# Computed mutation rounds on a minibinder for an Ssb-like OB fold protein

The target is the single-stranded DNA binding protein Ssb-like OB fold domain-containing protein from a Thorarchaeota archaeon.

Target sequence: MISETRKVDIAELEPKMGDINVSFKVLEKGEINEVTSRSDGSTHRVTDAVVGDSTGTVVIPLWDDSIENLEIGTTYELTNAHTGLFRGNLRLKFGRESELKNVDEEIEEVDFDNDMSQASHDRRRSNRW

Starting minibinder, 68 residues: NRYERLMRNRRKELIFLMRRRGVSKDEAESTVARLSDPDALEFLERFRKTPPGKSAALLAEAMRRARQ

Co-folded model of the target and the binder:
């Protein structure tokens, strides 16, 4: 029996999760930065977006066309997502097989007081330095 | 009722957006509390459409409106 993808609330996110489905409302897109790949000279655009549900908020980096495809104020389901850490802070991430879907079940209320991306998971080892 | 619950959450969203742009928690909460429902909705939509780095004039306007 293969039941690998599960719906997960933002407050349940932890580092190193994979193959999860997360529904969220897009709250903010940050400044767009350009990054040039050292390997092939191609340029990419990236921004950090904040997304939320009734349990909390989390940061998700958006790359290239995803920046325009996600609209502030709109609810999406992201399938087969992953989590990771950036400088010790939790991030939601697109996976290789992720799909983004509009959903009928709009998120009307967000818990703005539970920022899952502000928790540090490796801070103590870094602070020794 | 549902309108009141949703409007409270919208005010929380506006506070969130102002704080992400450098306004202290106390000042953002005070500002949004003084805005009428129509003004809070107006600024929520305007902040959603304004990049964080280009928000200074919008912030000043929201604070001026809140003092009226």
């Amino acid at each position: 029996m293969i039941s690998e993808t599960r719906k997960v609330d933002i407050a349940e996110l932890e580092p190193k999760m994979g193959d999860i489905n997360v529904s969220f409302k897009v709250l903010e897109k940050g400044e767009i930065n350009e990054v040039t790949s050292r390997s092939d000279g191609s340029t990419h655009r990236v921004t950090d977006a904040v997304v939320g549900d009734s349990t909390g908020t989390v940061v998700i980096p958006l790359w290239d066309d995803s920046i325009e495809n996600l609209e502030i104020g709109t609810t999406y389901e992201l399938t087969n997502a992953h989590t990771g850490l950036f400088r010790g802070n939790l991030r939601l991430k697109f996976g290789r097989e992720s799909e983004l879907k509009n959903v009928d079940e709009e998120i009307e209320e967000v818990d703005f007081d539970n920022d899952m991306s502000q928790a540090s998971h490796d801070r103590r080892r870094s602070n020794r330095w | 009722n549902r309108y009141e619950r949703l409007m409270r959450n919208r005010r929380k969203e506006l506070i969130f957006l102002m704080r992400r742009r450098g306004v202290s928690k106390d000042e953002a909460e005070s500002t949004v509390a003084r805005l009428s429902d129509p003004d809070a909705l107006e600024f929520l939509e305007r902040f959603r459409k304004t990049p964080p780095g280009k928000s200074a004039a919008l912030l000043a306007e929201a604070m001026r409106r809140a003092r009226q």

The structures and binding effects below are all computed, not measured, and any of them could be wrong.

## Round 1: R2->K, R5->Y and F16->R

Made together in helix 1 of the starting design, the first template, the mutations R2->K, R5->Y and F16->R are predicted to impair binding severely. In the template, binder R2 forms a salt bridge with target E108, and binder R5 both pairs with and packs against target E109. Binder F16 sits against L27, V50 and F112 of the target. The variant has no reliable modelled placement, so its new contacts cannot be read. A likely contributor is F16->R, which puts a charge where an aromatic ring met a largely nonpolar patch, but the three changes are not separated. The template stays as it was.

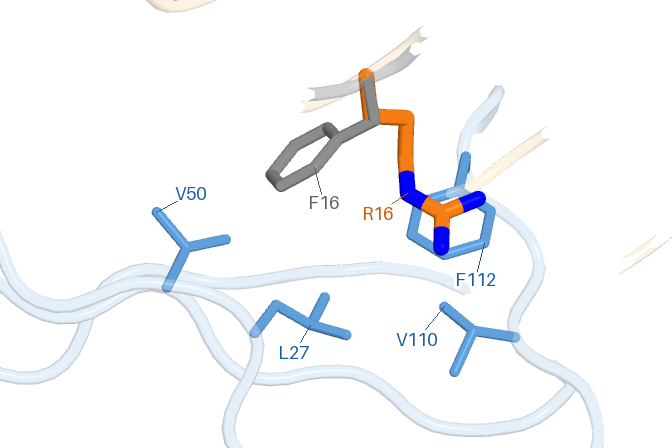
Close-up of F16->R, laid onto the earlier design's pose, with target residues L27, V50, V110 and F112; the old side chain is gray, the new one orange and the target's residues blue. Dashes in these pictures mark polar contacts in a single prediction; the text goes by what most predictions agree on, which may be fewer bonds.

## Round 2: R5->I, F16->I and R20->K

With R5->I, F16->I and R20->K, again all in helix 1, the binder is predicted to bind much more weakly. R5 and R20 of the template form salt bridges with target E109 and E28, while F16 packs on L27, V50 and F112. Once more the model finds no dependable pose. Isoleucine at 5 cannot pair with an acid, and isoleucine at 16 is nonpolar but lacks the aromatic ring; either loss may matter. R20->K keeps the positive charge, so it is a less obvious culprit, though the round cannot clear it. The starting design remains the template.

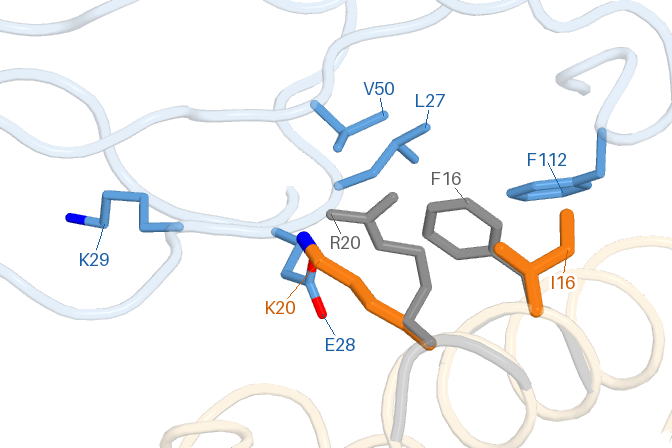
Close-up of F16->I and R20->K, laid onto the earlier design's pose, with target residues L27, E28, K29, V50 and F112.

## Round 3: R21->E

R21->E is a single mutation in helix 1, and the modelled interface deteriorates badly with it. Binder R21 forms a salt bridge with target E28, which lies in a strand. Glutamate reverses the charge, so attraction would probably become repulsion between two acids. The variant has no trustworthy pose in which to check this, but with nothing else changed, the predicted loss belongs to this substitution. The template is unchanged.

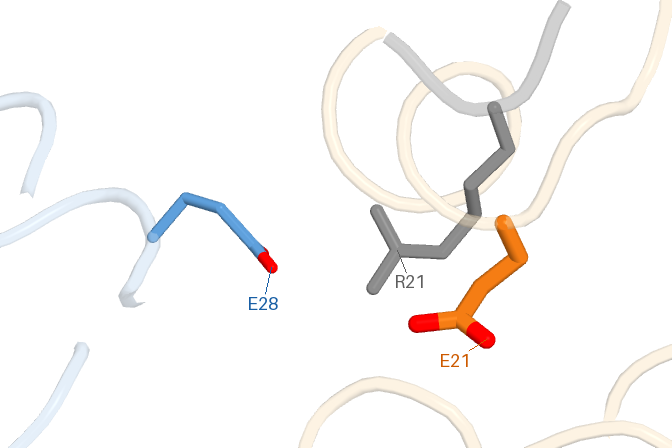
Close-up of R21->E with target residue E28.

## Round 4: N9->E

The lone mutation N9->E, in helix 1, is predicted to improve binding. Binder N9 packs on target E109, and its side chain hydrogen-bonds to the backbone of V110. Glutamate keeps both interactions and also packs on E108, perhaps because its side chain is longer. Elsewhere, binder P52 now packs on target E28. An acid beside two target acids would normally look unfavorable, and the contacts do not fully explain why the change is tolerated here. N9->E is carried forward into the new template.

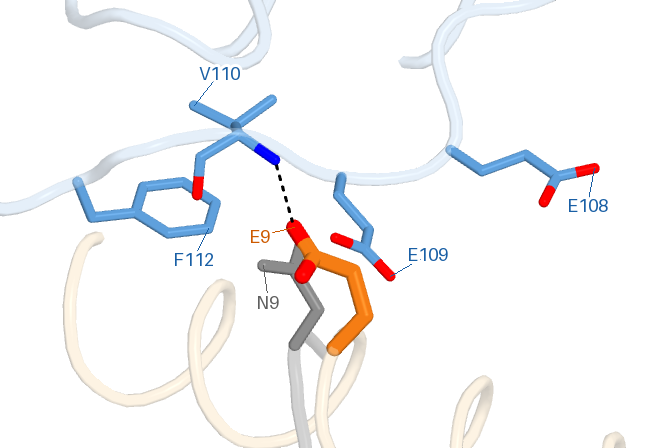
Close-up of N9->E with target residues E108, E109, V110 and F112.

## Round 5: F16->W and A62->V

F16->W in helix 1 and A62->V in helix 4 together are predicted to make the binder bind more tightly. W16 keeps the packing of F16 on target L27, V50 and F112 and adds contact with E28. Position 62 has no steady contact with the target before or after. The larger aromatic surface of tryptophan is therefore the more visible explanation, although A62->V was never tested apart from it. Binder L6 also regains packing on target E108, while E9 now lies near the like-charged E109. Both mutations enter the template.

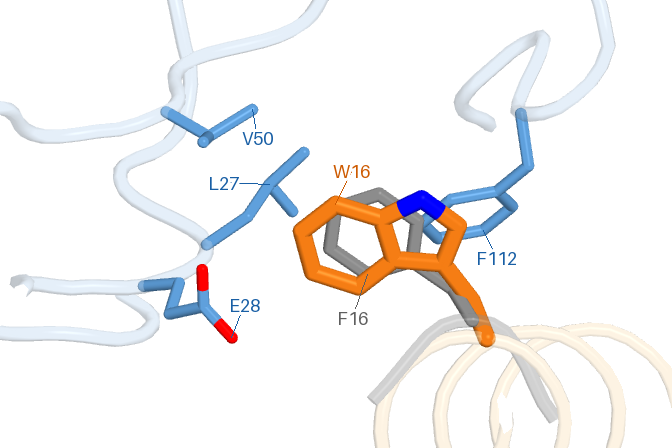
Close-up of F16->W with target residues L27, E28, V50 and F112.

## Round 6: L6->F, E9->L and E13->Q

The helix 1 mutations L6->F, E9->L and E13->Q are, as a set, predicted to weaken binding. F6 loses the template's packing on target E108. L9 gains ground on paper, touching E108, E109, V110 and F112. Q13 still packs on F112 and its side chain hydrogen-bonds to the backbone of L27, but the salt bridge between binder E13 and target K25 is gone. Losing that charge pair may outweigh the added contacts, though the round does not isolate it. The template is retained.

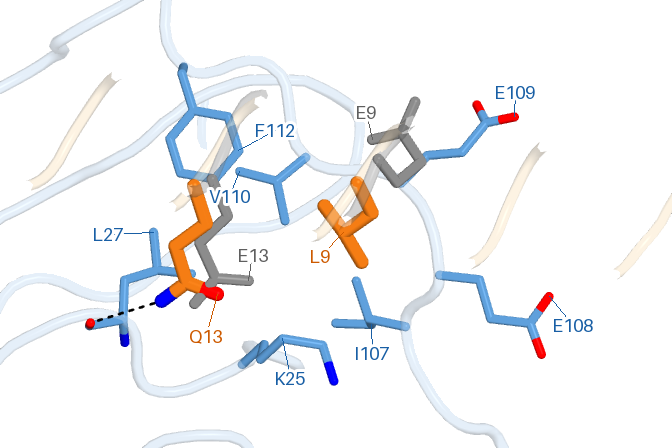
Close-up of E9->L and E13->Q with target residues K25, L27, I107, E108, E109, V110 and F112.

## Round 7: R2->F and E13->V

Combining R2->F with E13->V, both in helix 1, is predicted to impair binding greatly. Each mutation removes a salt bridge: binder R2 with target E108, and binder E13 with target K25. F2 finds no steady contact, while V13 retains only the packing on F112. Binder L17 gains contact with E28, but L6 loses its packing on E108. Neutral side chains cannot replace the two charge pairs, a plausible reason for the loss. Neither change is kept.

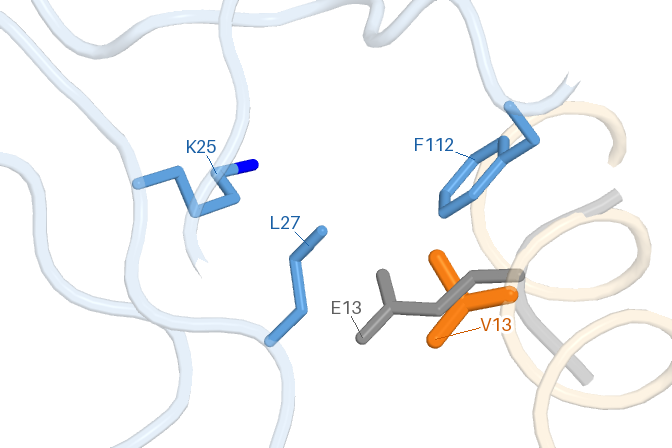
Close-up of E13->V with target residues K25, L27 and F112.

## Round 8: M7->I, F43->Y and P51->V

M7->I in helix 1, F43->Y in helix 3 and P51->V in a loop give a modelled interface that improves. Binder P51 only grazes target E31, a loop residue, whereas V51 packs on it. Positions 7 and 43 make no steady target contact in either design. Binder L17 gains packing on E28, L6 loses its contact with E108, and R10 comes near the like-charged K25. The better packing at 51 is the clearest local gain, but the mutations were not tried singly. All three join the template.

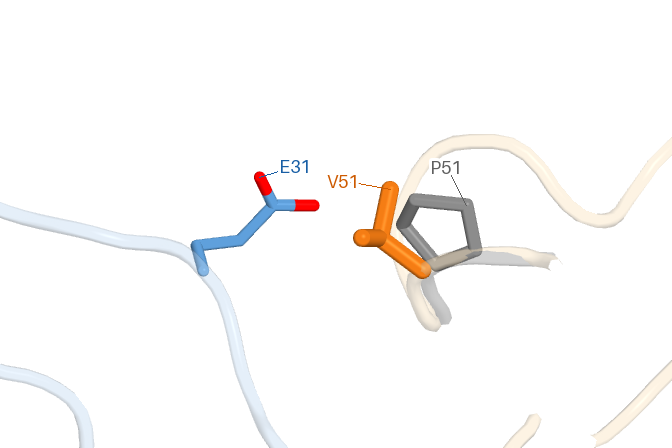
Close-up of P51->V with target residue E31.

## Round 9: E13->F and P52->H

With E13->F in helix 1 and P52->H in the neighboring loop region of the interface, the design is predicted to bind much more weakly. F13 packs on target L27 and F112 but gives up the salt bridge with K25. H52 loses the proline's packing on E28 and G30. The aromatic ring at 13 adds nonpolar contact without supplying a partner for the lysine's charge, which may be part of the problem; the loop change may be another. The template stands.

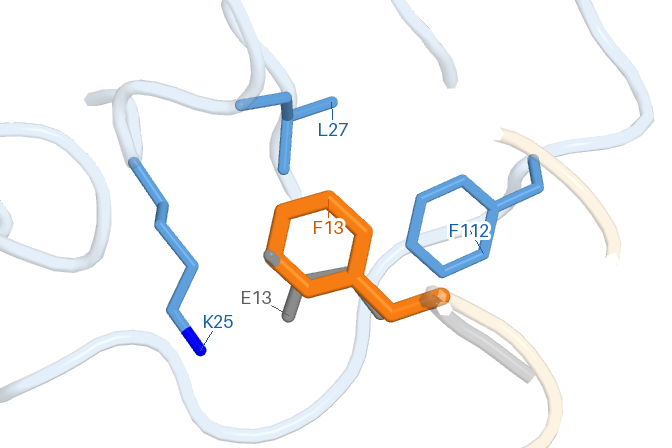
Close-up of E13->F with target residues K25, L27 and F112.

## Round 10: G53->A

Changing only the loop residue G53->A is predicted to impair binding. The backbone of binder G53 hydrogen-bonds to target E31. A53 packs on E31 instead, and that hydrogen bond disappears. The salt bridge between binder E13 and target K25 is lost as well, although E13 itself is untouched. Alanine's extra bulk may disturb a close fit that glycine allows. The template keeps G53.

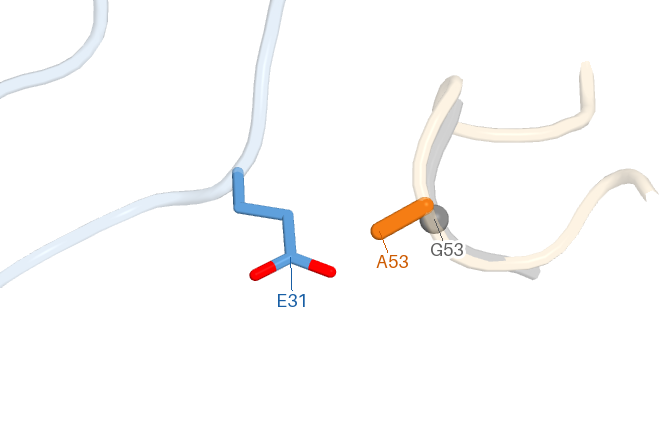
Close-up of G53->A with target residue E31.

## Round 11: E13->W and R20->V

The helix 1 pair E13->W and R20->V is predicted to bind more weakly than the template. W13 makes extensive contacts, packing on target K25, L27, I72 and F112, with a side-chain hydrogen bond to the backbone of L27. Yet the E13 salt bridge with K25 is lost, and so is the one between R20 and E28, which V20 hardly touches. New interactions from binder R19 to D113 and from R48 to the backbone of I72 do not rescue the prediction. Lost charge pairing is a reasonable explanation, shared between two positions. The template does not change.

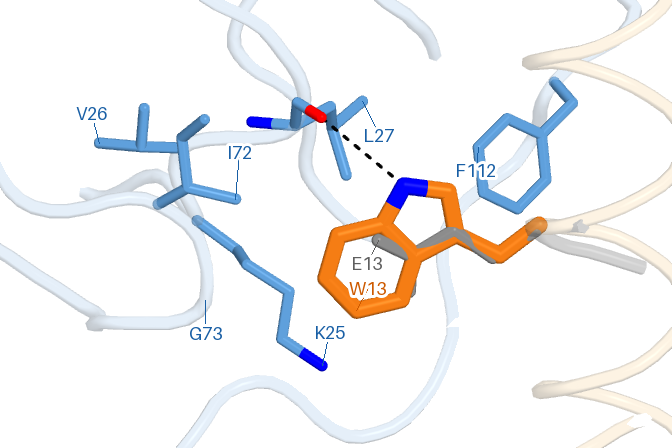
Close-up of E13->W with target residues K25, V26, L27, I72, G73 and F112.

## Round 12: E13->S

E13->S, made alone, is predicted to impair binding severely. Serine is small and uncharged: it cannot form the salt bridge with target K25, and it makes only slight contact with F112. The side-chain hydrogen bond from binder E9 to the backbone of V110 also vanishes. Here the loss can be assigned to position 13, probably through the missing charge and reach. E13 stays in the template.

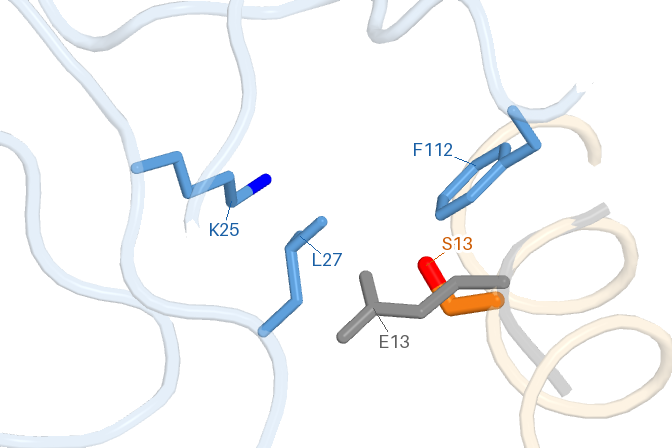
Close-up of E13->S with target residues K25, L27 and F112.

## Round 13: E9->N and W16->K

After E9->N and W16->K in helix 1, the modelled interface deteriorates drastically, and no reliable pose remains. In the template, E9 packs on target E108 and E109 and hydrogen-bonds through its side chain to the backbone of V110; W16 covers L27, E28, V50 and F112. Asparagine at 9 was present in the starting design, which did have a defined interface, so W16->K is the likelier main cause: it swaps a broad aromatic surface for a charge. That remains an inference. Both template residues are retained.

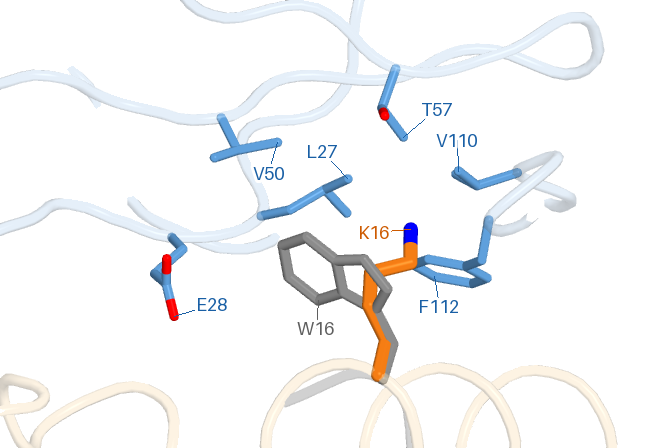
Close-up of W16->K, laid onto the earlier design's pose, with target residues L27, E28, V50, T57, V110 and F112.

## Round 14: V51->N and G53->D

Two loop mutations, V51->N and G53->D, are together predicted to make binding much weaker. V51 packs on target E31, and the backbone of G53 hydrogen-bonds to the same residue. Neither N51 nor D53 keeps a steady target contact. Aspartate brings a negative charge toward an acidic residue, and asparagine is more polar than valine, so both changes may contribute. The template's loop is left alone.

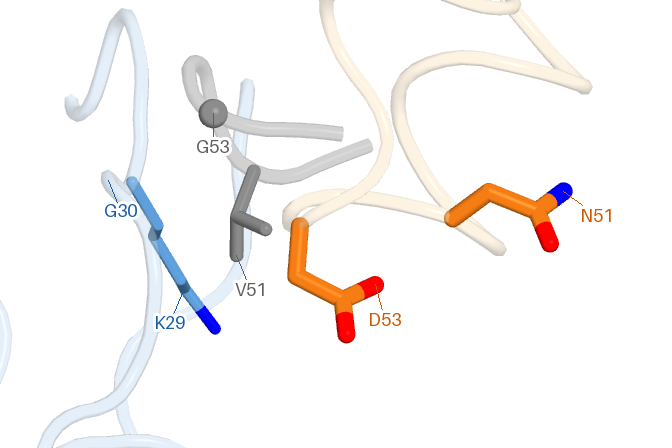
Close-up of V51->N and G53->D, with the old binder laid onto the new pose and target residues K29 and G30.

## Round 15: R5->H, L17->I and P52->K

R5->H and L17->I in helix 1, with P52->K in the loop, are predicted to weaken binding. Some contacts look better: H5 hydrogen-bonds to and packs on target E109, which R5 only brushes in this template, and K52 forms a salt bridge with E28. Against that, I17 loses contact with E28, and K52 no longer packs on G30. Binder E9 loses its hydrogen bond to the V110 backbone, and E13 its salt bridge with K25. New surface pairs apparently do not offset these losses, and no single mutation can be blamed. The template is unchanged.

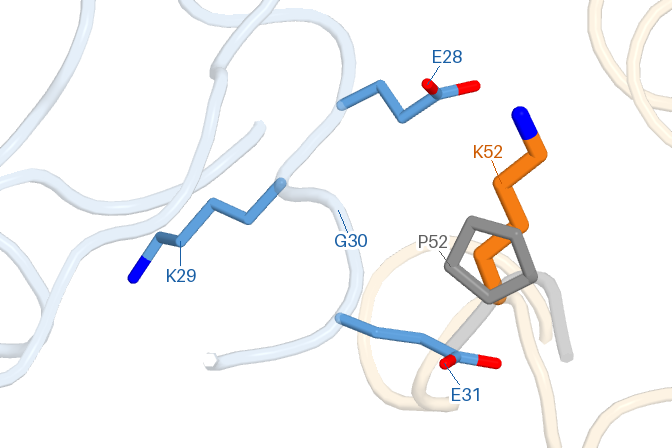
Close-up of P52->K with target residues E28, K29, G30 and E31.

## Round 16: E13->Y, R20->Q and P52->N

Introducing E13->Y and R20->Q in helix 1 and P52->N in the loop is predicted to impair binding strongly. Y13 packs on target L27 and F112, and its side chain hydrogen-bonds to the L27 backbone, but the salt bridge with K25 is absent. Q20 scarcely meets E28 and cannot form R20's salt bridge. N52 replaces firm packing on E28 and G30 with light touches along K29, G30, E31 and I32. Two uncharged replacements at charge-pairing positions plausibly hurt, in unknown proportion. Nothing is carried forward.

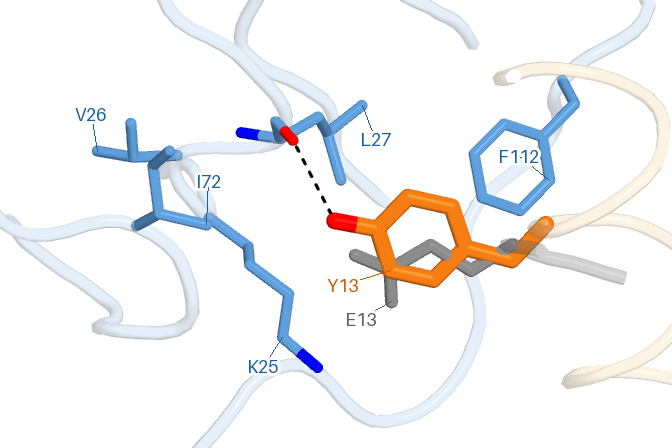
Close-up of E13->Y with target residues K25, V26, L27, I72 and F112.

## Round 17: E13->Y, R20->H and R48->W

E13->Y and R20->H in helix 1, joined by R48->W in helix 3, are also predicted to bind much more weakly. Y13 makes the same contacts with target L27 and F112 as in the previous round, again without the K25 salt bridge. H20 barely reaches E28. W48 still packs on I72 and removes a positive charge near K25, yet this brings no overall gain. The loss of charge pairing at 13 and 20 is again a plausible cause, not a proven one. The template from round 8 remains.

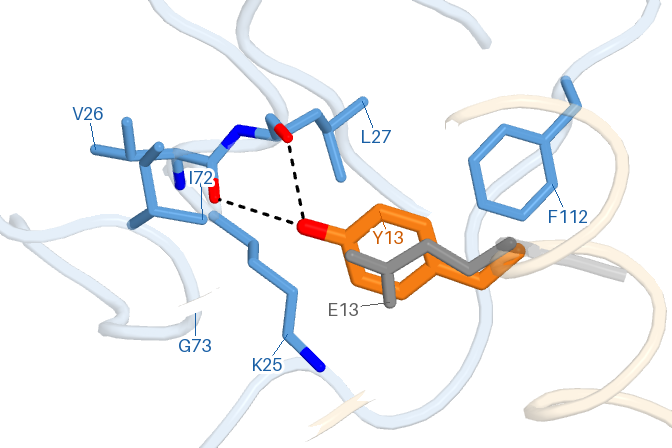
Close-up of E13->Y with target residues K25, V26, L27, I72, G73 and F112.

## Final design

The best design overall is the round 8 template, which carries N9->E, F16->W, A62->V, M7->I, F43->Y and P51->V. It is predicted to bind far more tightly than the starting design, with a confidently modelled interface.

Final binder sequence: NRYERLIRERRKELIWLMRRRGVSKDEAESTVARLSDPDALEYLERFRKTVPGKSAALLAEVMRRARQ

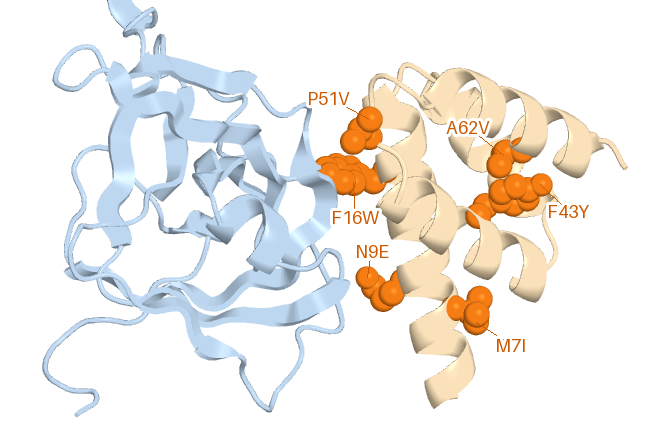
The whole final complex, with the target pale blue, the binder pale orange and the side chains that differ from the start shown as orange spheres.

## What this target wants from a binder

The predictions favor a helix with a large aromatic residue at its center, flanked by well-matched charges. At binder position 16, phenylalanine works and tryptophan appears in a better design, covering target L27, V50 and F112. Arginine, isoleucine and lysine there all occur in variants with severe predicted losses, though always beside other mutations.

Position 13 favors glutamate, which can pair with target K25 while packing on F112. Serine alone is strongly unfavorable. Glutamine, valine, phenylalanine, tryptophan and tyrosine also appear only in weaker variants, even when they add contacts, but their partners share the doubt.

Target E28 favors positive charge opposite it. Reversing the charge at 21 is clearly harmful in the model, and arginine is the safest choice at 20, where every replacement was tested in company. At position 9, glutamate is favored over asparagine despite the nearby acids, a reminder that charge rules alone do not settle every site.

In the loop, the predictions favor glycine at 53, where even alanine costs binding, and a nonpolar residue at 51, with valine the best supported. Proline at 52 is worth keeping, since histidine, lysine and asparagine all appear in weaker designs, though never alone. Above all, avoid trading a salt bridge or a snug loop contact for extra surface contact: in these predictions, more contacts often accompany weaker binding.